# Redesigning a nanobody against a regulatory protein

The target, a regulatory protein: MRTRTRPNQDIRDMLKDNGLTQWDLCKALELSEMTLYRRLRDELPEDQKQEYMKVIERLITLNA

The starting nanobody, numbered sequentially along its chain: QVQLVESGGGLVQPGGSLRLSCVASGFTSIGSYMNWFRQAPGKEREFVAGVSWLTGTTYYADSVKGRFTVSRDDAKNTVYLQMNSLKPEDTGVYYCKRENPFSGKTLWGQGTQVTVSS

Folding the sequences together gives this model.
Amino acid sequence: MRTRTRPNQDIRDMLKDNGLTQWDLCKALELSEMTLYRRLRDELPEDQKQEYMKVIERLITLNA
Amino acid sequence: QVQLVESGGGLVQPGGSLRLSCVASGFTSIGSYMNWFRQAPGKEREFVAGVSWLTGTTYYADSVKGRFTVSRDDAKNTVYLQMNSLKPEDTGVYYCKRENPFSGKTLWGQGTQVTVSS
């Protein structure tokens, strides 16, 4: 079992695996980098996490 | 600076149709909702219809269901409101509003006048 992962590692991996940055997500959501950093610092509730995942999926589609 | 510009309003007879457009400038907020509101003289602004930029899910006030259709064109950053079977009660200034649940930001357009009269 992994004893050390960053909160929201799934979101972080999805961005990285698709050549996107947290900055790209900030622009898409109209958030500051500090606000997004703070939100990802603690594991998001699953329903909120899924909303971020949908935005990232949309970003991937728009950049395709 | 993001701006919303409505267009397509005008004078139409009862039973007629109009198509409103709301163009968002700049990069759109992907996680936002784009909603249509209207305001008749002497009344409060009321919700008409809306769409999620993210999922395409649409929403309608009961008074317009079956007559109005909201849609989006992602390539043009535009949301449309197709208004059919118009009634004098539909008269008012129609506003689009972008609501971003992630940032809490909202933005209103300047409005377009729709007049339904014989």

All structures and interface effects here are computed predictions rather than measurements.

## Round 1: S103K

Q: What does S103K, a long positive side chain in CDR3, do?

A: Predicted affinity falls sharply. Binder Ser103 only grazes target Leu29, Glu30 and Leu31, yet lysine leaves no reliable pose. Its length may outweigh any attraction to the glutamate.

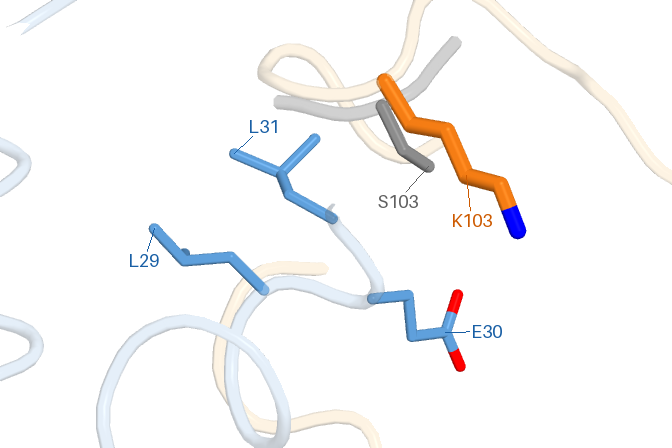
S103K beside target Leu29, Glu30 and Leu31, with the old side chain gray, the new orange and the target blue. Throughout, dashed lines are the polar contacts of just the one model drawn; the description keeps to bonds found in a majority of the models.

## Round 2: S29R/S103Y

Q: How does S29R/S103Y, enlarging serines in CDR1 and CDR3, fare?

A: It ranks far lower. Binder Ser29 rests against target Glu30, so arginine looks complementary, but the complex becomes uncertain. Either bulky replacement could be responsible.

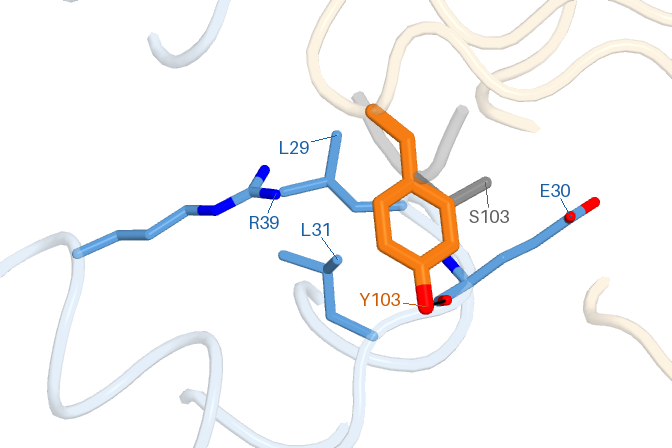
S103Y with target Leu29, Glu30, Leu31 and Arg39.

## Round 3: R98W/S103D

Q: What follows from R98W/S103D, both in CDR3?

A: A much weaker binder is expected, with no dependable pose. Tryptophan cannot reproduce binder Arg98's salt bridge to target Glu30, and aspartate may repel that same glutamate.

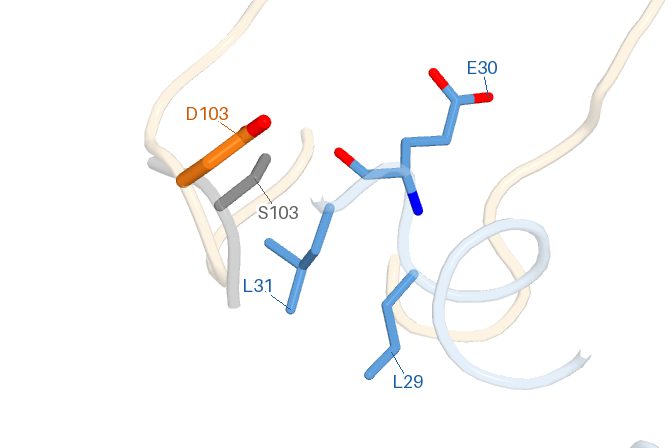
S103D near target Leu29, Glu30 and Leu31.

## Round 4: I30F/F102W

Q: What about larger hydrophobic side chains in CDR1 and CDR3, I30F/F102W?

A: The variant ranks lower. Binder Ile30 nestles against target Ala28, Val55, Arg58, Leu59 and Leu62, and binder Phe102 against target Leu29, Glu51, Tyr52 and Val55. The enlarged pair cannot be placed confidently, perhaps overfilling these helical surfaces.

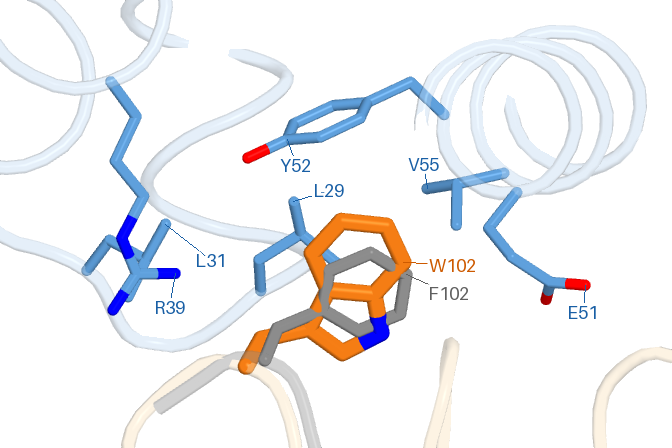
F102W among target Leu29, Leu31, Arg39, Glu51, Tyr52 and Val55.

## Round 5: F102E/S103T

Q: How does CDR3 take F102E/S103T?

A: Predicted affinity drops steeply, and the pose is unresolved. Glutamate would put a charge against greasy target Leu29 and Val55, near acidic Glu51, though threonine may contribute too.

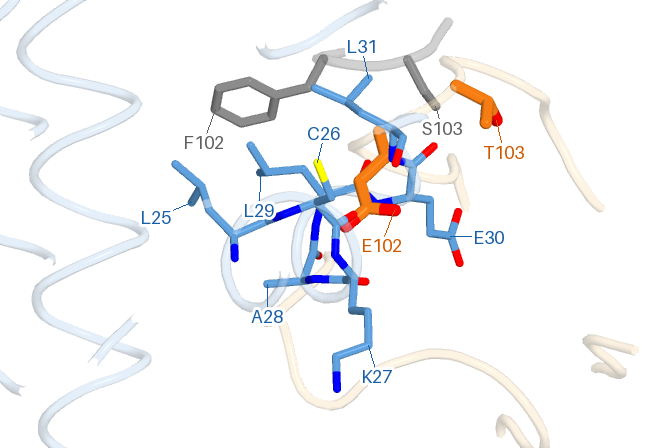
F102E/S103T laid onto the earlier pose, beside target residues Leu25 through Leu31.

## Round 6: T28F/F102N

Q: What if T28F/F102N adds a ring to CDR1 and removes one from CDR3?

A: It ranks far below the template. Binder Thr28 merely brushes target Ala28, whereas binder Phe102 packs broadly. No clear pose emerges, plausibly because small, polar asparagine cannot substitute for that ring.

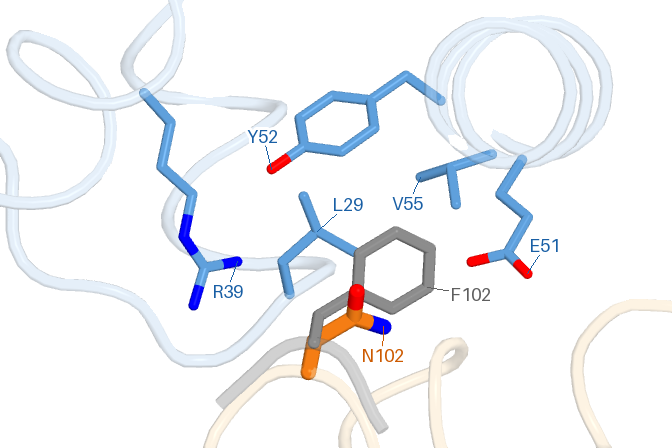
F102N with target Leu29, Arg39, Glu51, Tyr52 and Val55.

## Round 7: S52Y/L54V

Q: What does S52Y/L54V do in CDR2?

A: Predicted affinity rises, and this becomes the template. Binder Ser52 has no lasting contact, while tyrosine just reaches target Glu51 and Val55. Binder Val54 keeps leucine's packing against target Lys54 and Val55. The pair may fit this helix more closely, but their contributions are not separated.

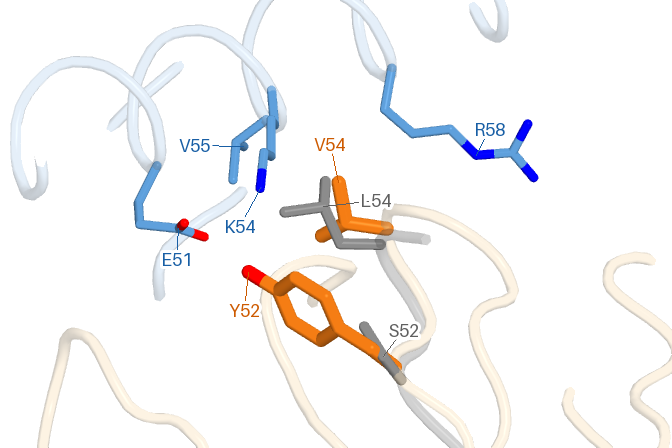
S52Y/L54V facing target Glu51, Lys54, Val55 and Arg58.

## Round 8: F27Y/S29Y

Q: How do the CDR1 tyrosines of F27Y/S29Y compare?

A: Predicted affinity is essentially unchanged, so the template stays. Binder position 27 loses a faint touch on target Glu30. Binder Tyr29 gives up serine's hydrogen bond to the target Ala28 backbone, but lies against Lys27 as well as Glu30, possibly an even trade.

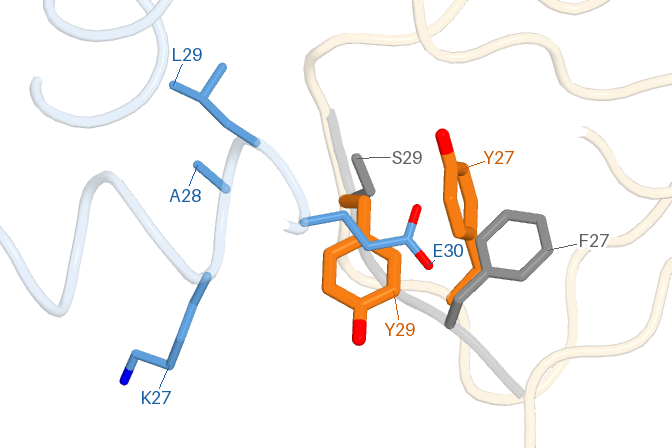
F27Y/S29Y beside target Lys27, Ala28, Leu29 and Glu30.

## Round 9: G31A

Q: What does G31A, one added methyl group in CDR1, do?

A: It ranks higher and is carried forward. Binder Gly31 only skims target Ala28, whereas alanine packs against target Leu29. The methyl probably fills a small hydrophobic gap and may steady the loop.

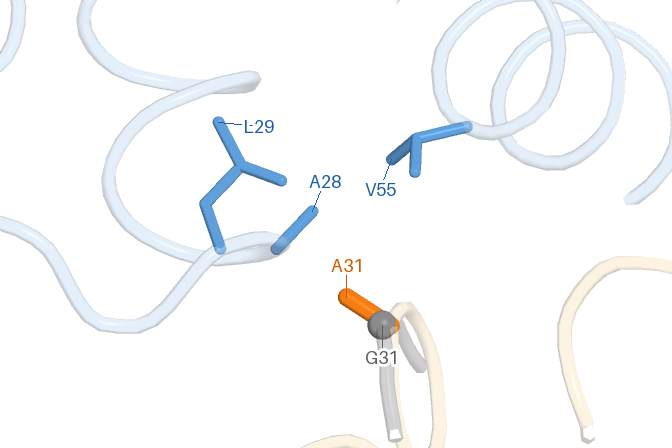
G31A near target Ala28, Leu29 and Val55.

## Round 10: T28A/N100K

Q: What comes of T28A/N100K, in CDR1 and CDR3?

A: Predicted affinity falls a long way. Binder position 28 has no stable contact before or after. Binder Asn100 hydrogen-bonds to target Glu30 and the Leu29 backbone; lysine instead bonds to the Ala28 backbone and leans on Glu30 without a salt bridge. The short amide seems better matched.

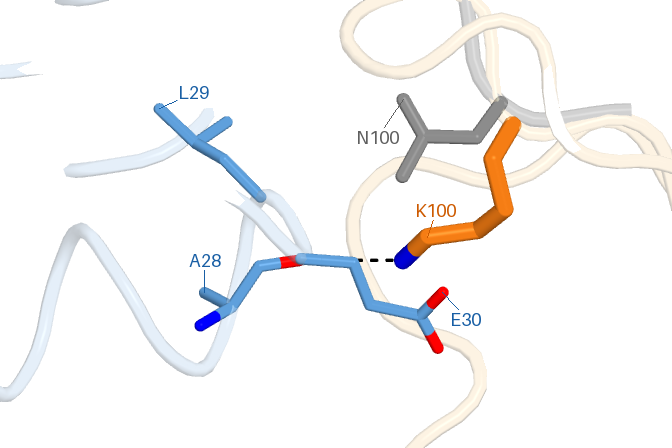
N100K with target Ala28, Leu29 and Glu30.

## Round 11: F102M

Q: What happens with F102M alone?

A: The variant is expected to bind much more weakly, and its pose is uncertain. Methionine is hydrophobic but flexible, suggesting that the target surface around Leu29, Tyr52 and Val55 needs a flat, rigid ring.

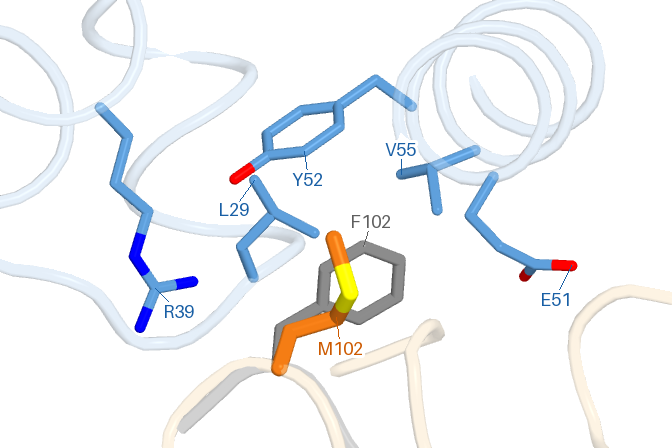
F102M among target Leu29, Arg39, Glu51, Tyr52 and Val55.

## Round 12: S32A/S103N

Q: How does S32A/S103N, in CDR1 and CDR3, fare?

A: A stronger binder is expected, and it becomes the template. Neither residue at binder position 32 holds a contact. Binder Ser103 rests on target Glu30, while asparagine hydrogen-bonds to its backbone, a plausible but unisolated source of the gain.

Elsewhere, binder Ser29 gains a hydrogen bond to target Glu30 as binder Asn100 loses its own. Binder Ile30 forms a backbone bond with target Ala28, and binder Thr55 meets target Lys54.

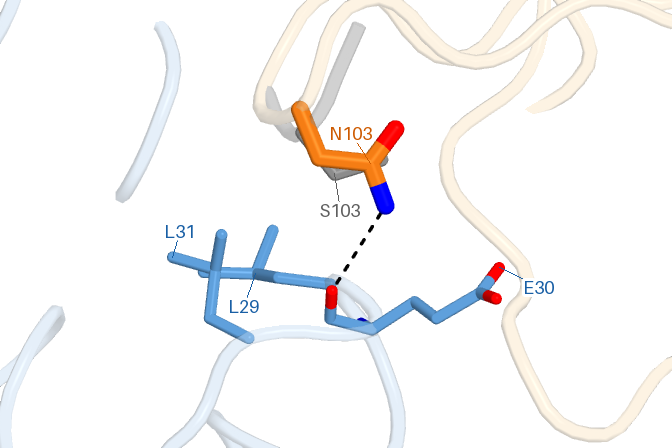
S103N beside target Leu29, Glu30 and Leu31.

## Round 13: A31M/Y52H

Q: What does A31M/Y52H do across CDR1 and CDR2?

A: It ranks much lower. Neither new residue holds onto the target, so binder Ala31's packing on target Leu29 and backbone bond to Ala28 disappear. Binder Ile30 also loses its Ala28 bond, and both it and binder Val54 leave target Val55. Although binder Asn100 regains its Glu30 bond, methionine may be too long for this spot.

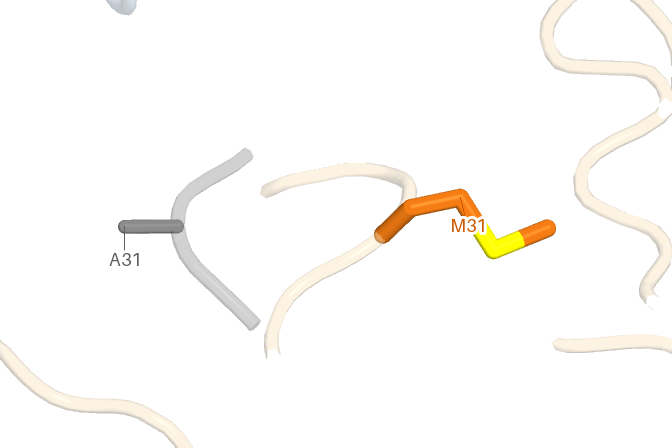
A31M with the old binder laid onto the new pose, and no target residue close enough to draw.

## Round 14: I30F/A31G

Q: What about I30F/A31G, shifting bulk within CDR1?

A: Predicted affinity drops heavily. Both residues now only graze target Ala28, losing their backbone bonds and hydrophobic packing. Binder Ser29 also releases target Glu30, and binder Thr55 releases Lys54. Glycine undoes the earlier gain, and the ring probably fits poorly where branched isoleucine sits.

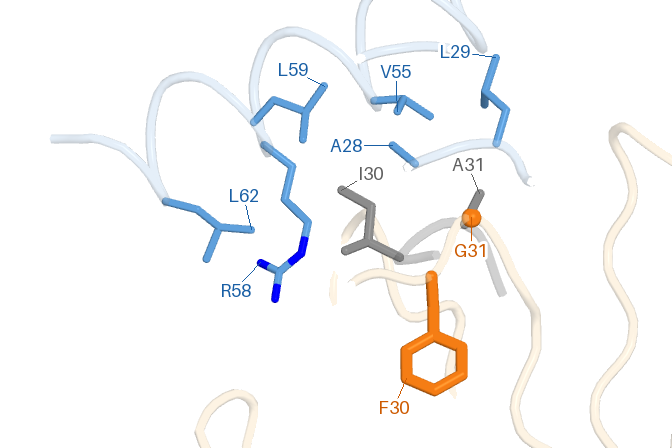
I30F/A31G with target Ala28, Leu29, Val55, Arg58, Leu59 and Leu62.

## Round 15: Y52G/N103R

Q: Where does Y52G/N103R, in CDR2 and CDR3, land?

A: Far below the template in rank, without a trustworthy pose. Glycine removes the binder ring near target Glu51 and Val55, while arginine replaces the amide bonded to the target Glu30 backbone. Either could matter, though arginine echoes the earlier lysine.

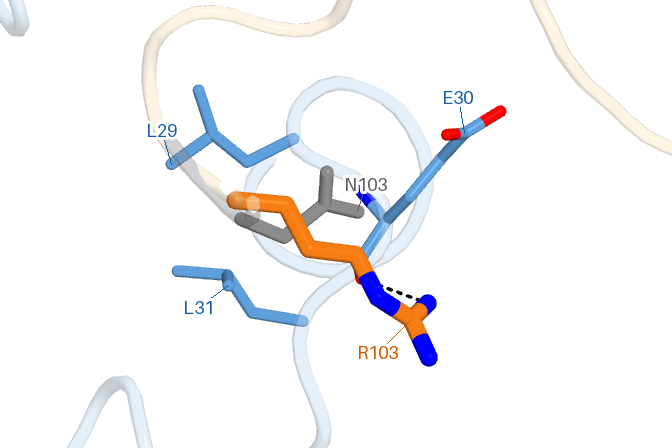
N103R near target Leu29, Glu30 and Leu31.

## Round 16: S29T/F102L

Q: What do the conservative replacements S29T/F102L do?

A: A far weaker binder is predicted, with no settled pose. Threonine keeps the hydroxyl that binder Ser29 offers target Glu30, so the likelier cause is leucine covering less of target Leu29, Tyr52 and Val55 than phenylalanine.

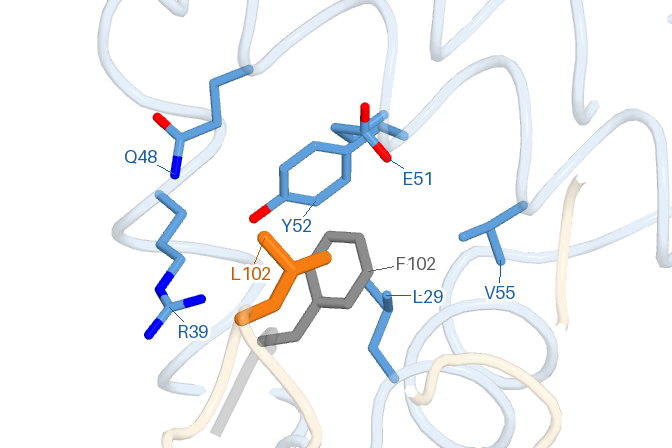
F102L among target Leu29, Arg39, Gln48, Glu51, Tyr52 and Val55.

## Round 17: S29G/F102T

Q: And smaller residues at those positions, S29G/F102T?

A: Predicted affinity falls sharply. Binder Thr102 retains phenylalanine's backbone bond to target Arg39 and contact with Leu29, but loses Glu51, Tyr52 and Val55. Binder Gly29 bonds through its backbone to target Lys27 and Glu30, while binder Tyr52 and Asn100 gain bonds to Glu51 and Glu30, respectively. These apparently cannot repay the lost packing.

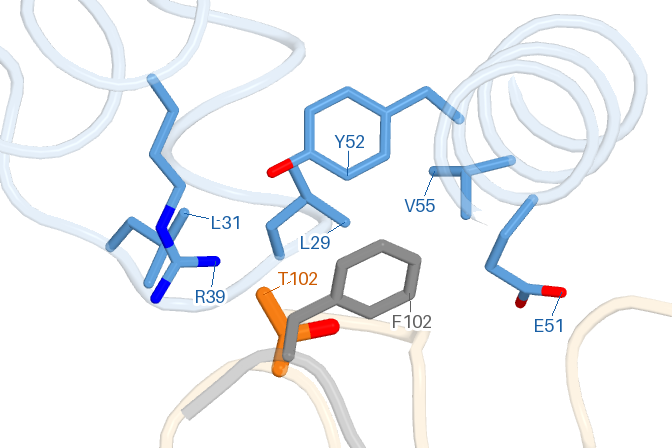
F102T with target Leu29, Leu31, Arg39, Glu51, Tyr52 and Val55.

## Round 18: Y52L

Q: What does Y52L alone do in CDR2?

A: It ranks far lower. Leucine loses tyrosine's light touch on target Glu51 and Val55. Binder Val54 gains target Arg58, but binder Ile30 and Ala31 lose their backbone bonds to target Ala28, and Ile30 its packing there. Tyrosine's own contacts hardly explain this; it may support neighboring CDR1.

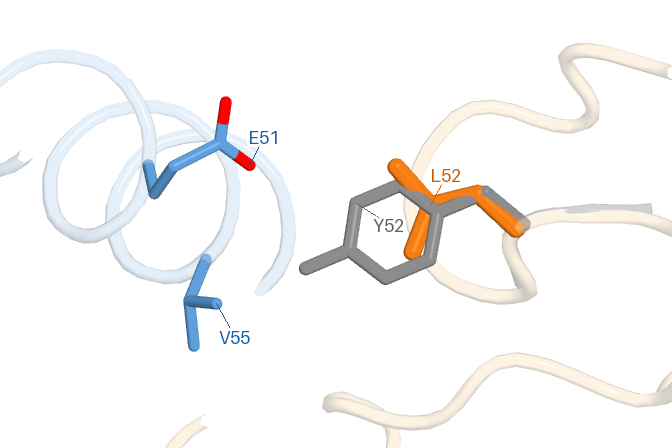
Y52L near target Glu51 and Val55.

## Round 19: V54T/N100Y

Q: How does V54T/N100Y, in CDR2 and CDR3, fare?

A: Much weaker binding is expected. Binder Thr54 keeps target Lys54 and Val55 and adds Arg58, and binder Phe102 gains target Leu31. Binder Tyr100, however, rests on target Glu30 without asparagine's bond to the Leu29 backbone. That loss, shared with N100K, may matter, as may threonine's polarity.

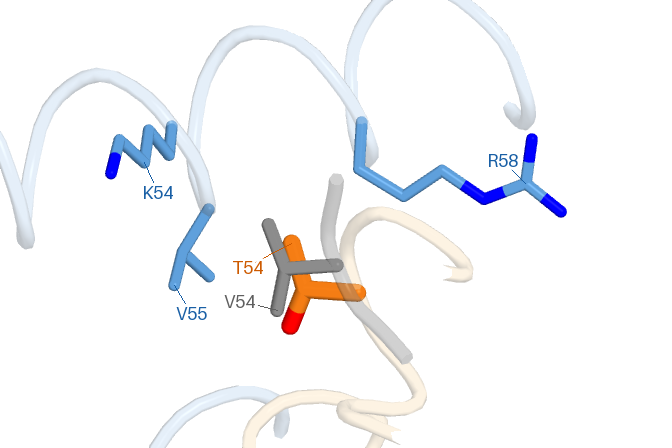
V54T facing target Lys54, Val55 and Arg58.

## What this target wants

The best design comes from round 12 and carries G31A/S32A/S52Y/L54V/S103N. It ranks far higher than the start, with a confidently predicted interface.

Its sequence: QVQLVESGGGLVQPGGSLRLSCVASGFTSIAAYMNWFRQAPGKEREFVAGVYWVTGTTYYADSVKGRFTVSRDDAKNTVYLQMNSLKPEDTGVYYCKRENPFNGKTLWGQGTQVTVSS

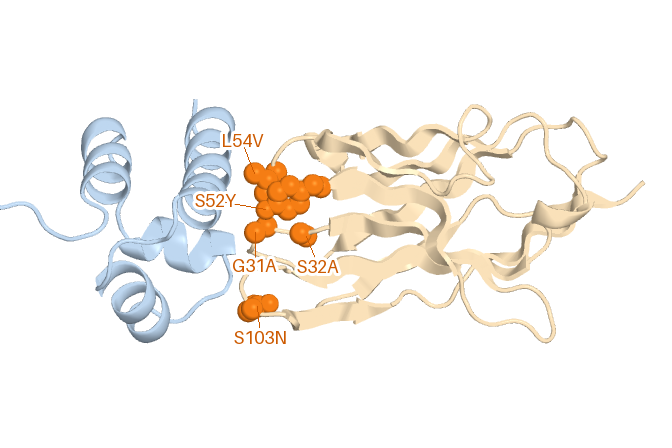
The final complex, target pale blue and binder pale orange, with changed side chains as orange spheres.

The predictions favor closely fitted hydrophobic anchors on the target's helices: branched binder Ile30 against Ala28, Val55, Arg58, Leu59 and Leu62, and aromatic binder Phe102 against Leu29, Glu51, Tyr52 and Val55. They also favor small Ala31 and aromatic Tyr52 in the binder, with Val54 and Thr55 resting on target Lys54.

Around target Leu29 and Glu30, they favor short, neutral hydrogen-bonding side chains at binder positions 100 and 103. Binder Ser29 bonds to Glu30, though that position appears more tolerant. In the final model, binder Lys105 forms a salt bridge with target Glu30, and framework Asp74 with target Arg58, despite the like charge of nearby binder Arg72.

On these predictions, avoid replacing binder Phe102 or Tyr52, enlarging positions 30 and 31 further, or putting charge or bulk at 100 and 103, remembering that many of those replacements are tested only in pairs.